The surface this binder covers is a broad, mostly helical face of the target, with greasy patches framed by charged side chains, many of them arginines. The target is the PTS lactose/cellobiose transporter subunit IIA from Enterococcus, a member of a protein family that relays phosphate during bacterial sugar uptake. Its sequence, possibly one domain of the full protein, is: MSTEKIKALAFQISYVSDDASEEFRKGIESLRQKNLEKMIQHIKQGQEHLALARTLQTKLLQEDIDRLPYAINELHVVDNFCEASVLGRCGQYLLEVMEKQRMREVRRMKRRQRLEYRV

Target residues I28, L87, L94 and V97 supply much of the grease, R25, R32, R89 and R104 the positive charge, and E83 and D79 some negative charge. The binder is a three-helix minibinder of 73 residues. It began as: MSKKKKKKIKKKIKKIIKRLKRFFYLLRKLFDVPNDPDPNVEDLLDVILELLDFFDSDGFSFFSDFVEILYSN

In the starting model, L44, I48 and L52 on the binder's second helix lay against the greasy patches, D56 paired with target R25, and S64 on the third helix hydrogen-bonded to target H76 and D79. The structures here are models, and every verdict on binding is a computed prediction drawn from them, not a measurement.

The first mutant carried F31D, near the end of the first helix. Its modelled interface improved greatly, and the edit was kept. F31 had made no steady contact with the target, whereas D31 formed a salt bridge with target R89 and a hydrogen bond to target Y93. The likely reason is charge: an acid suits an arginine, and a phenylalanine there had nothing to hold.

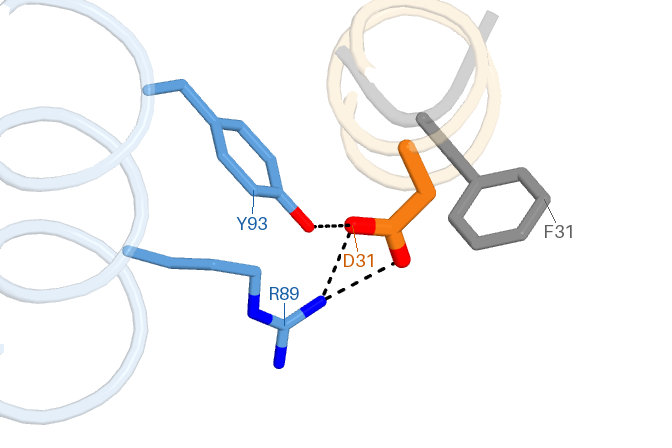
Close-up of F31D with target R89 and Y93; the old side chain is gray, the new one orange and the target's residues blue. In every panel, a dashed line is a polar contact in that particular model; the description keeps to bonds found in a majority of the models.

Next came P39A, in the loop between the first two helices, together with F62P, at the start of the third. The pair ranked better than the parent sequence, and both edits were carried forward. P39 had lain against target V97; A39 gave that up but kept its backbone hydrogen bond to R104. Residue 62 grazed target D79 before and after, so little was lost by removing its aromatic ring. The model doesn't show which edit brought the gain.

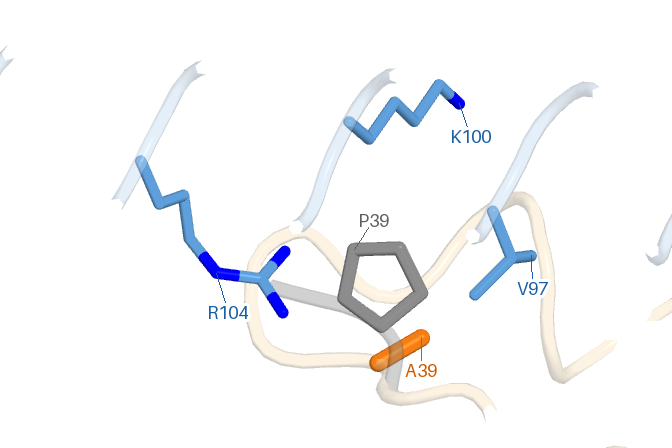
Close-up of P39A with target V97, K100 and R104.

D31Y and N40D were then tried together, the first at the new aspartate and the second in the loop. This mutant ranked worse, and the parent sequence stood. Y31 lost both the salt bridge to target R89 and the hydrogen bond to Y93, keeping only a glancing touch on Y93. D40 stayed at the fringe, as N40 had. The missing negative charge beside R89 is a plausible cause, though two edits had changed at once.

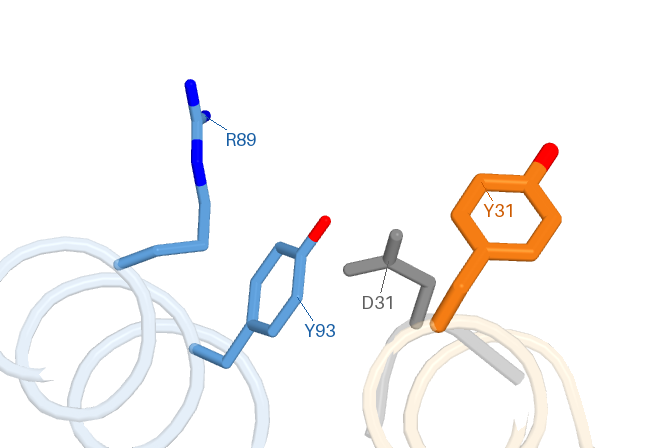
Close-up of D31Y with target R89 and Y93.

The following mutant paired N40W, in the loop, with F55Y, in the second helix. The modelled interface deteriorated badly, and neither edit was kept. In the parent sequence N40 only brushed target V97, Q101 and R104, while F55 was packed against E83, V86 and L87. The mutant gave no trustworthy placement on the target, so there were no new contacts to interpret, and the pair left the blame unassigned.

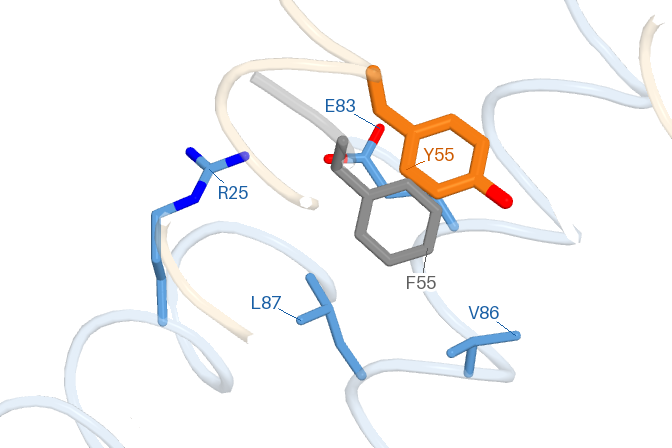
Close-up of F55Y with target R25, E83, V86 and L87.

F63Y, on the third helix, left the ranking about where it was, and the parent sequence was retained. F63 rested on target V78 and hydrogen-bonded to D79 through its backbone. Y63 did the same and reached I72 as well. The two rings are close in size and both aromatic, which probably explains why so little changed.

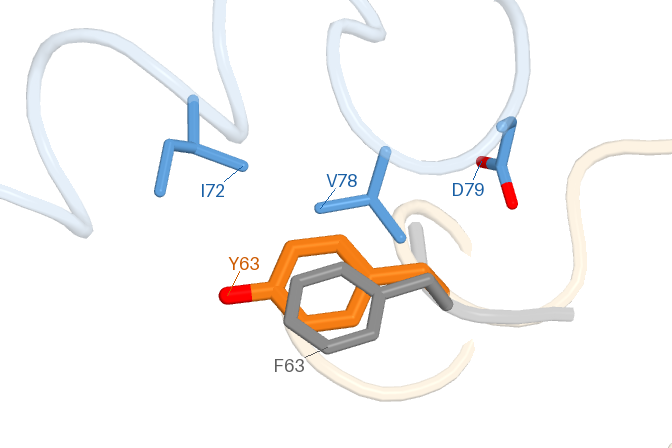
Close-up of F63Y with target I72, V78 and D79.

F55Y was then tested without a partner. On its own it ranked better, and it joined the parent sequence. That shifts suspicion for the earlier failure onto N40W, or onto the combination. The contact list doesn't explain the gain: Y55 held on to target E83 but lost V86 and L87. One possibility is that tyrosine's polar hydroxyl is more at ease than a bare phenyl ring near a charged glutamate.

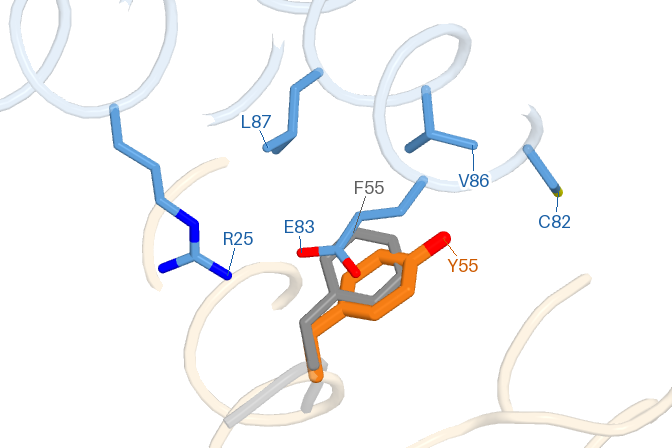
Close-up of F55Y with target R25, C82, E83, V86 and L87.

A39P put the original proline back into the loop. The mutant ranked far worse, so alanine stayed. On paper P39 looked well placed, since it touched target V97 and K100, kept the backbone hydrogen bond to R104, and was accompanied by a new salt bridge from D38 to R104. Elsewhere, however, D31 lost its hydrogen bond to target Y93, and F23 and L30 lost contacts with V86 and R89. Proline's stiffness may have disturbed the fit. The result also suggests that P39A contributed to the earlier gain, although F55Y had been added since.

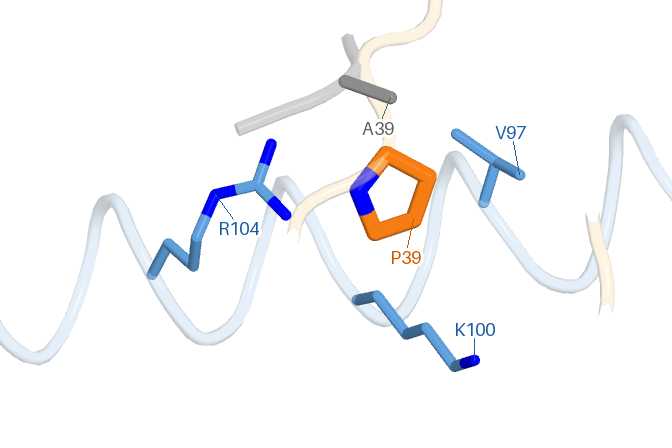
Close-up of A39P with target V97, K100 and R104.

With N40D alone, the ranking hardly moved, and N40 was kept. The aspartate did what its charge would suggest, forming a salt bridge with target R104 and settling against Q101, where asparagine had only brushed past. Why this brought no predicted benefit isn't clear from the contacts.

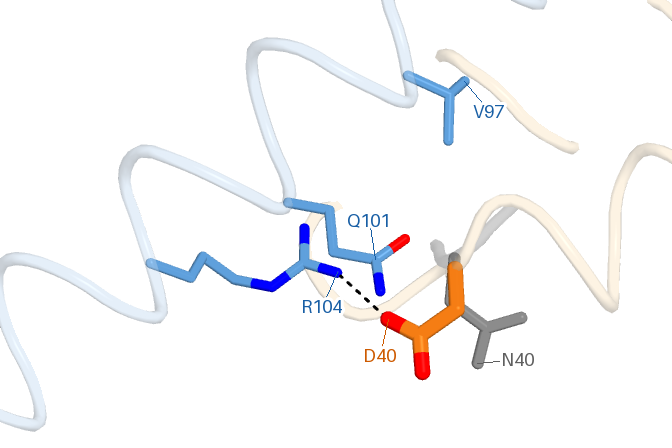
Close-up of N40D with target V97, Q101 and R104.

D31F and A39E came as a pair, one restoring the original phenylalanine and the other placing an acid in the loop. The outcome was a far worse ranking, and the parent sequence stood. No reliable pose emerged, so the new side chains can't be read. What was at stake was D31's salt bridge to target R89 and its hydrogen bond to Y93, which phenylalanine cannot make. The share owed to A39E remained open.

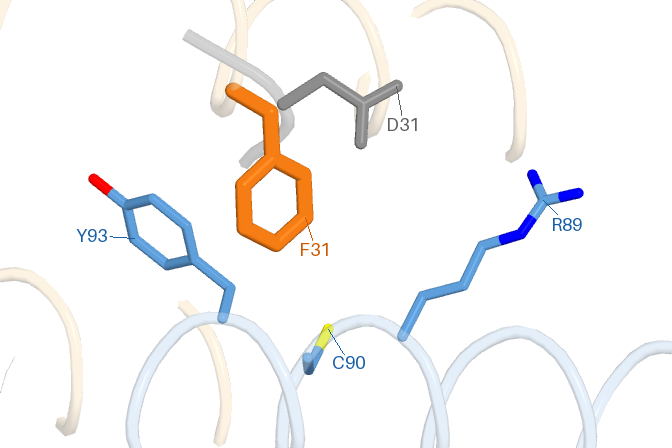
Close-up of D31F with target R89, C90 and Y93.

D31L tested a greasy side chain at the same place, by itself. Its modelled interface deteriorated sharply, and D31 was kept. L31 found no steady partner on the target. Contacts from F23 and L27 to target V86, and from L30 to R89, also disappeared, while new ones to L87 and L94 didn't make up for them. Leucine has no charge to offer R89, which probably accounts for much of the loss.

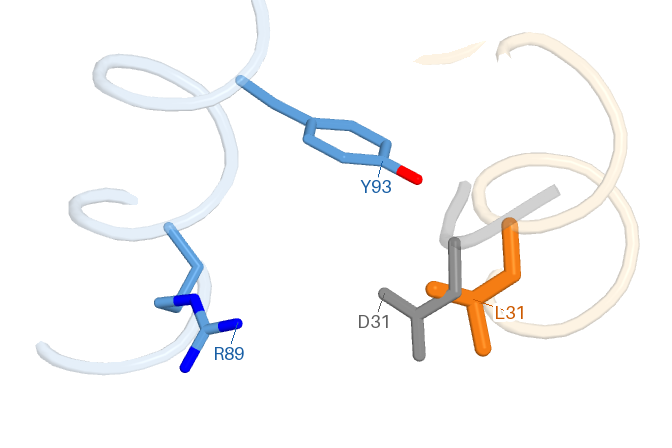
Close-up of D31L with target R89 and Y93.

D38Y, in the loop, was combined with L45H, on the second helix. The mutant ranked worse than the parent sequence, and both edits were dropped. Residue 38 skimmed target R104 either way. L45 had rested on target L31 and R32, and H45 kept only L31; L49 lost its own contact with R32. Histidine is more polar than leucine and may suit this spot less, but D38Y wasn't separated from it.

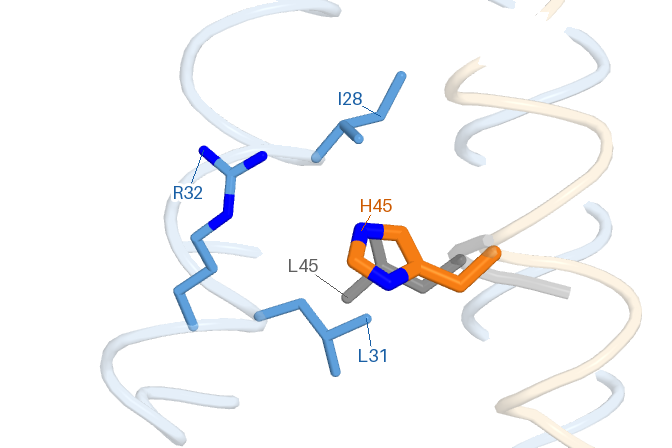
Close-up of L45H with target I28, L31 and R32.

A39D placed an acid in the loop, close to target R104. It ranked far worse, and alanine remained. A39 had offered R104 a backbone hydrogen bond, and an aspartate might have been expected to add a favorable charge. Instead the model lost any dependable placement, and the contacts give no reason for it.

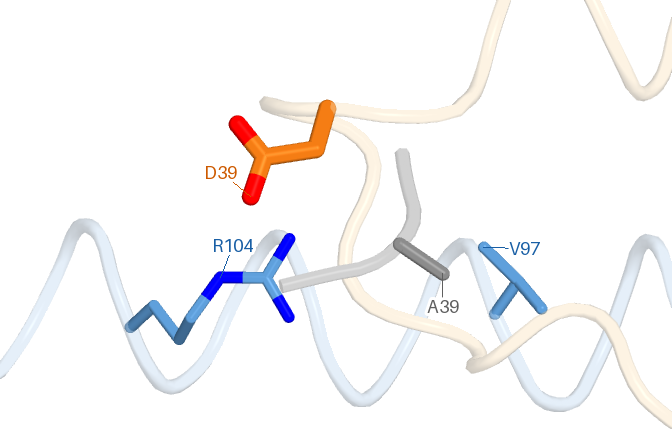
A39D laid onto the earlier design's pose, with target V97 and R104.

D31Y returned, this time without N40D. Again the mutant ranked worse, and the parent sequence held. Y31 merely grazed target Y93, with the salt bridge to R89 gone and L30's contact with R89 lost too. Since N40D alone had made little difference, the tyrosine probably explains the earlier paired result as well: it is aromatic but carries no negative charge.

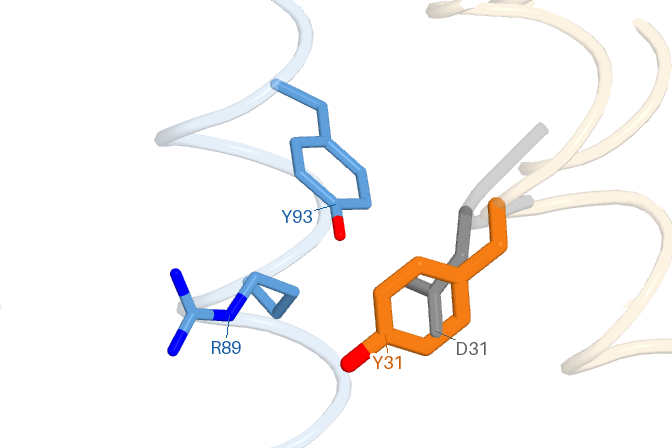
Close-up of D31Y with target R89 and Y93.

L51I, on the second helix, and E68K, on the third, were made together. They brought no real change in ranking and weren't adopted. L51 had packed against target V86; I51 touched V86 and C90 only lightly. Residue 68 had no steady contact as either glutamate or lysine. Leucine and isoleucine are similarly greasy, which fits the small effect.

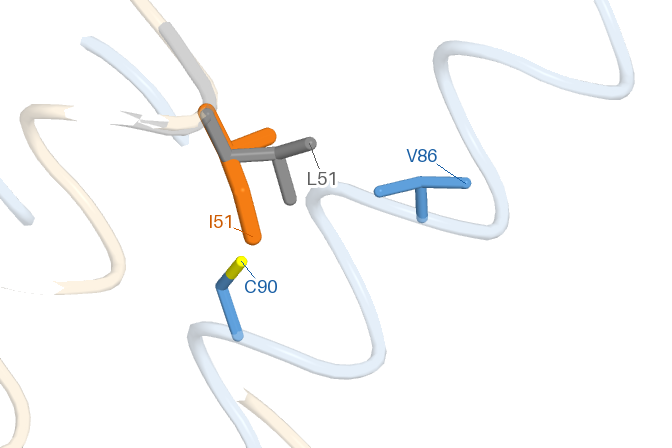
Close-up of L51I with target V86 and C90.

P34F, near the end of the first helix, was joined with F63Y. The modelled interface was about as good as before, and the parent sequence was kept. P34 had leaned on target Y93 and hydrogen-bonded to K100 through its backbone. F34 lost that bond but spread over Y93, E96 and V97, perhaps a fair trade of polarity for aromatic surface. Y63 kept the contacts of F63.

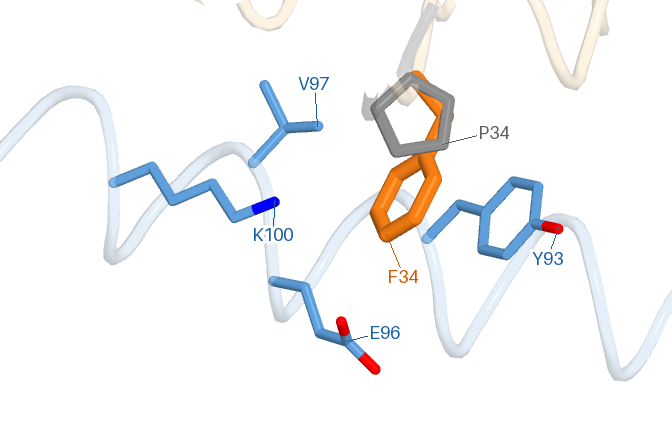
Close-up of P34F with target Y93, E96, V97 and K100.

P37D, in the loop, ranked far worse, and P37 stayed. The proline's backbone had hydrogen-bonded to target R104. With aspartate there, no dependable pose was found, even though an acid near an arginine sounds attractive. As with A39D, the contacts don't say why.

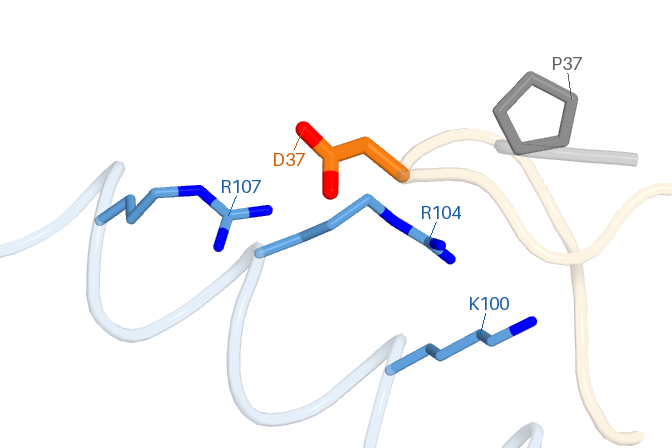
P37D laid onto the earlier design's pose, with target K100, R104 and R107.

L44N, in the middle of the interface, was paired with E68F, on the third helix. This mutant ranked far worse, and neither edit was kept. L44 had packed against target Y93, L94 and V97, and the model no longer settled on a reliable pose. Asparagine's polar side chain is a poor match for that greasy patch, which is the likelier cause, but E68F was not tested apart.

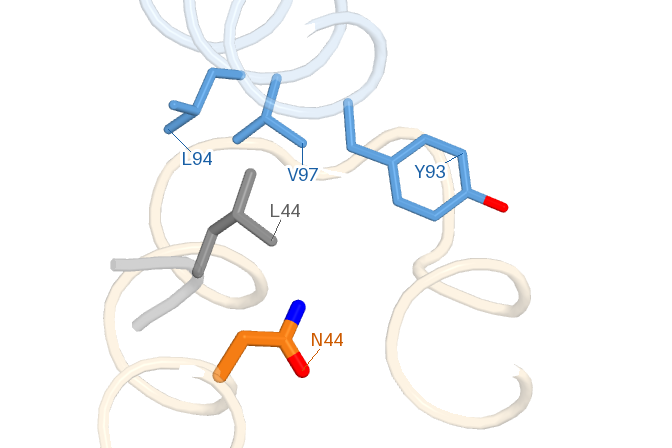
L44N laid onto the earlier design's pose, with target Y93, L94 and V97.

The best design of the run was therefore the one reached with F55Y, which also carried F31D, P39A and F62P. It ranked far better than the starting design, and its sequence is: MSKKKKKKIKKKIKKIIKRLKRFFYLLRKLDDVPNDPDANVEDLLDVILELLDFYDSDGFSPFSDFVEILYSN

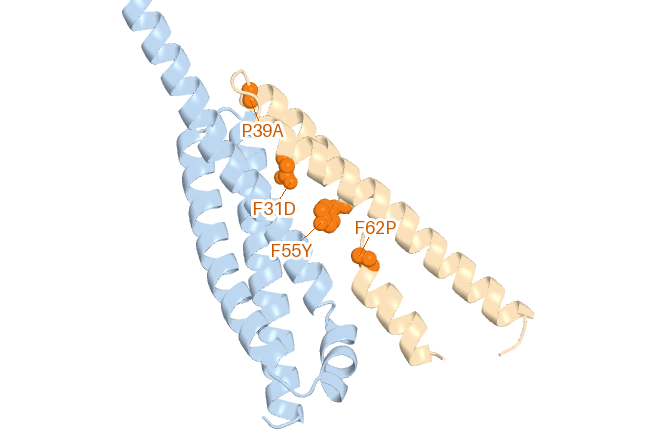
The whole final complex, target pale blue and binder pale orange, with the side chains that differ from the start as orange spheres.

What this target wants, as far as the predictions go, is an acid at binder position 31, facing target R89 and Y93. Phenylalanine, tyrosine and leucine all ranked below aspartate there, though one phenylalanine test came with A39E. The second helix supplies the greasy core: L44 against Y93, L94 and V97, and I48 against I28, C90 and L94. The predictions favor keeping leucine at 44 and 45, with the caution that the polar replacements at both were tested only alongside other edits. At 55 they favored tyrosine over phenylalanine.

The loop facing R104 calls for restraint. Alanine suited position 39 better than proline or aspartate, and glutamate failed there in company with D31F. Proline suited 37 better than aspartate. An acid near an arginine is thus no guarantee: it helped at 31, made little difference at 40, and hurt at 37 and 39. Tryptophan at 40 is best avoided, though it was tried only with F55Y. Other places were forgiving: 63 accepted phenylalanine or tyrosine, and 34 and 51 tolerated a change of greasy side chain. The D56 pairing with R25 and the S64 hydrogen bonds persisted in the final model but were never tested by an edit, so their importance remains an expectation.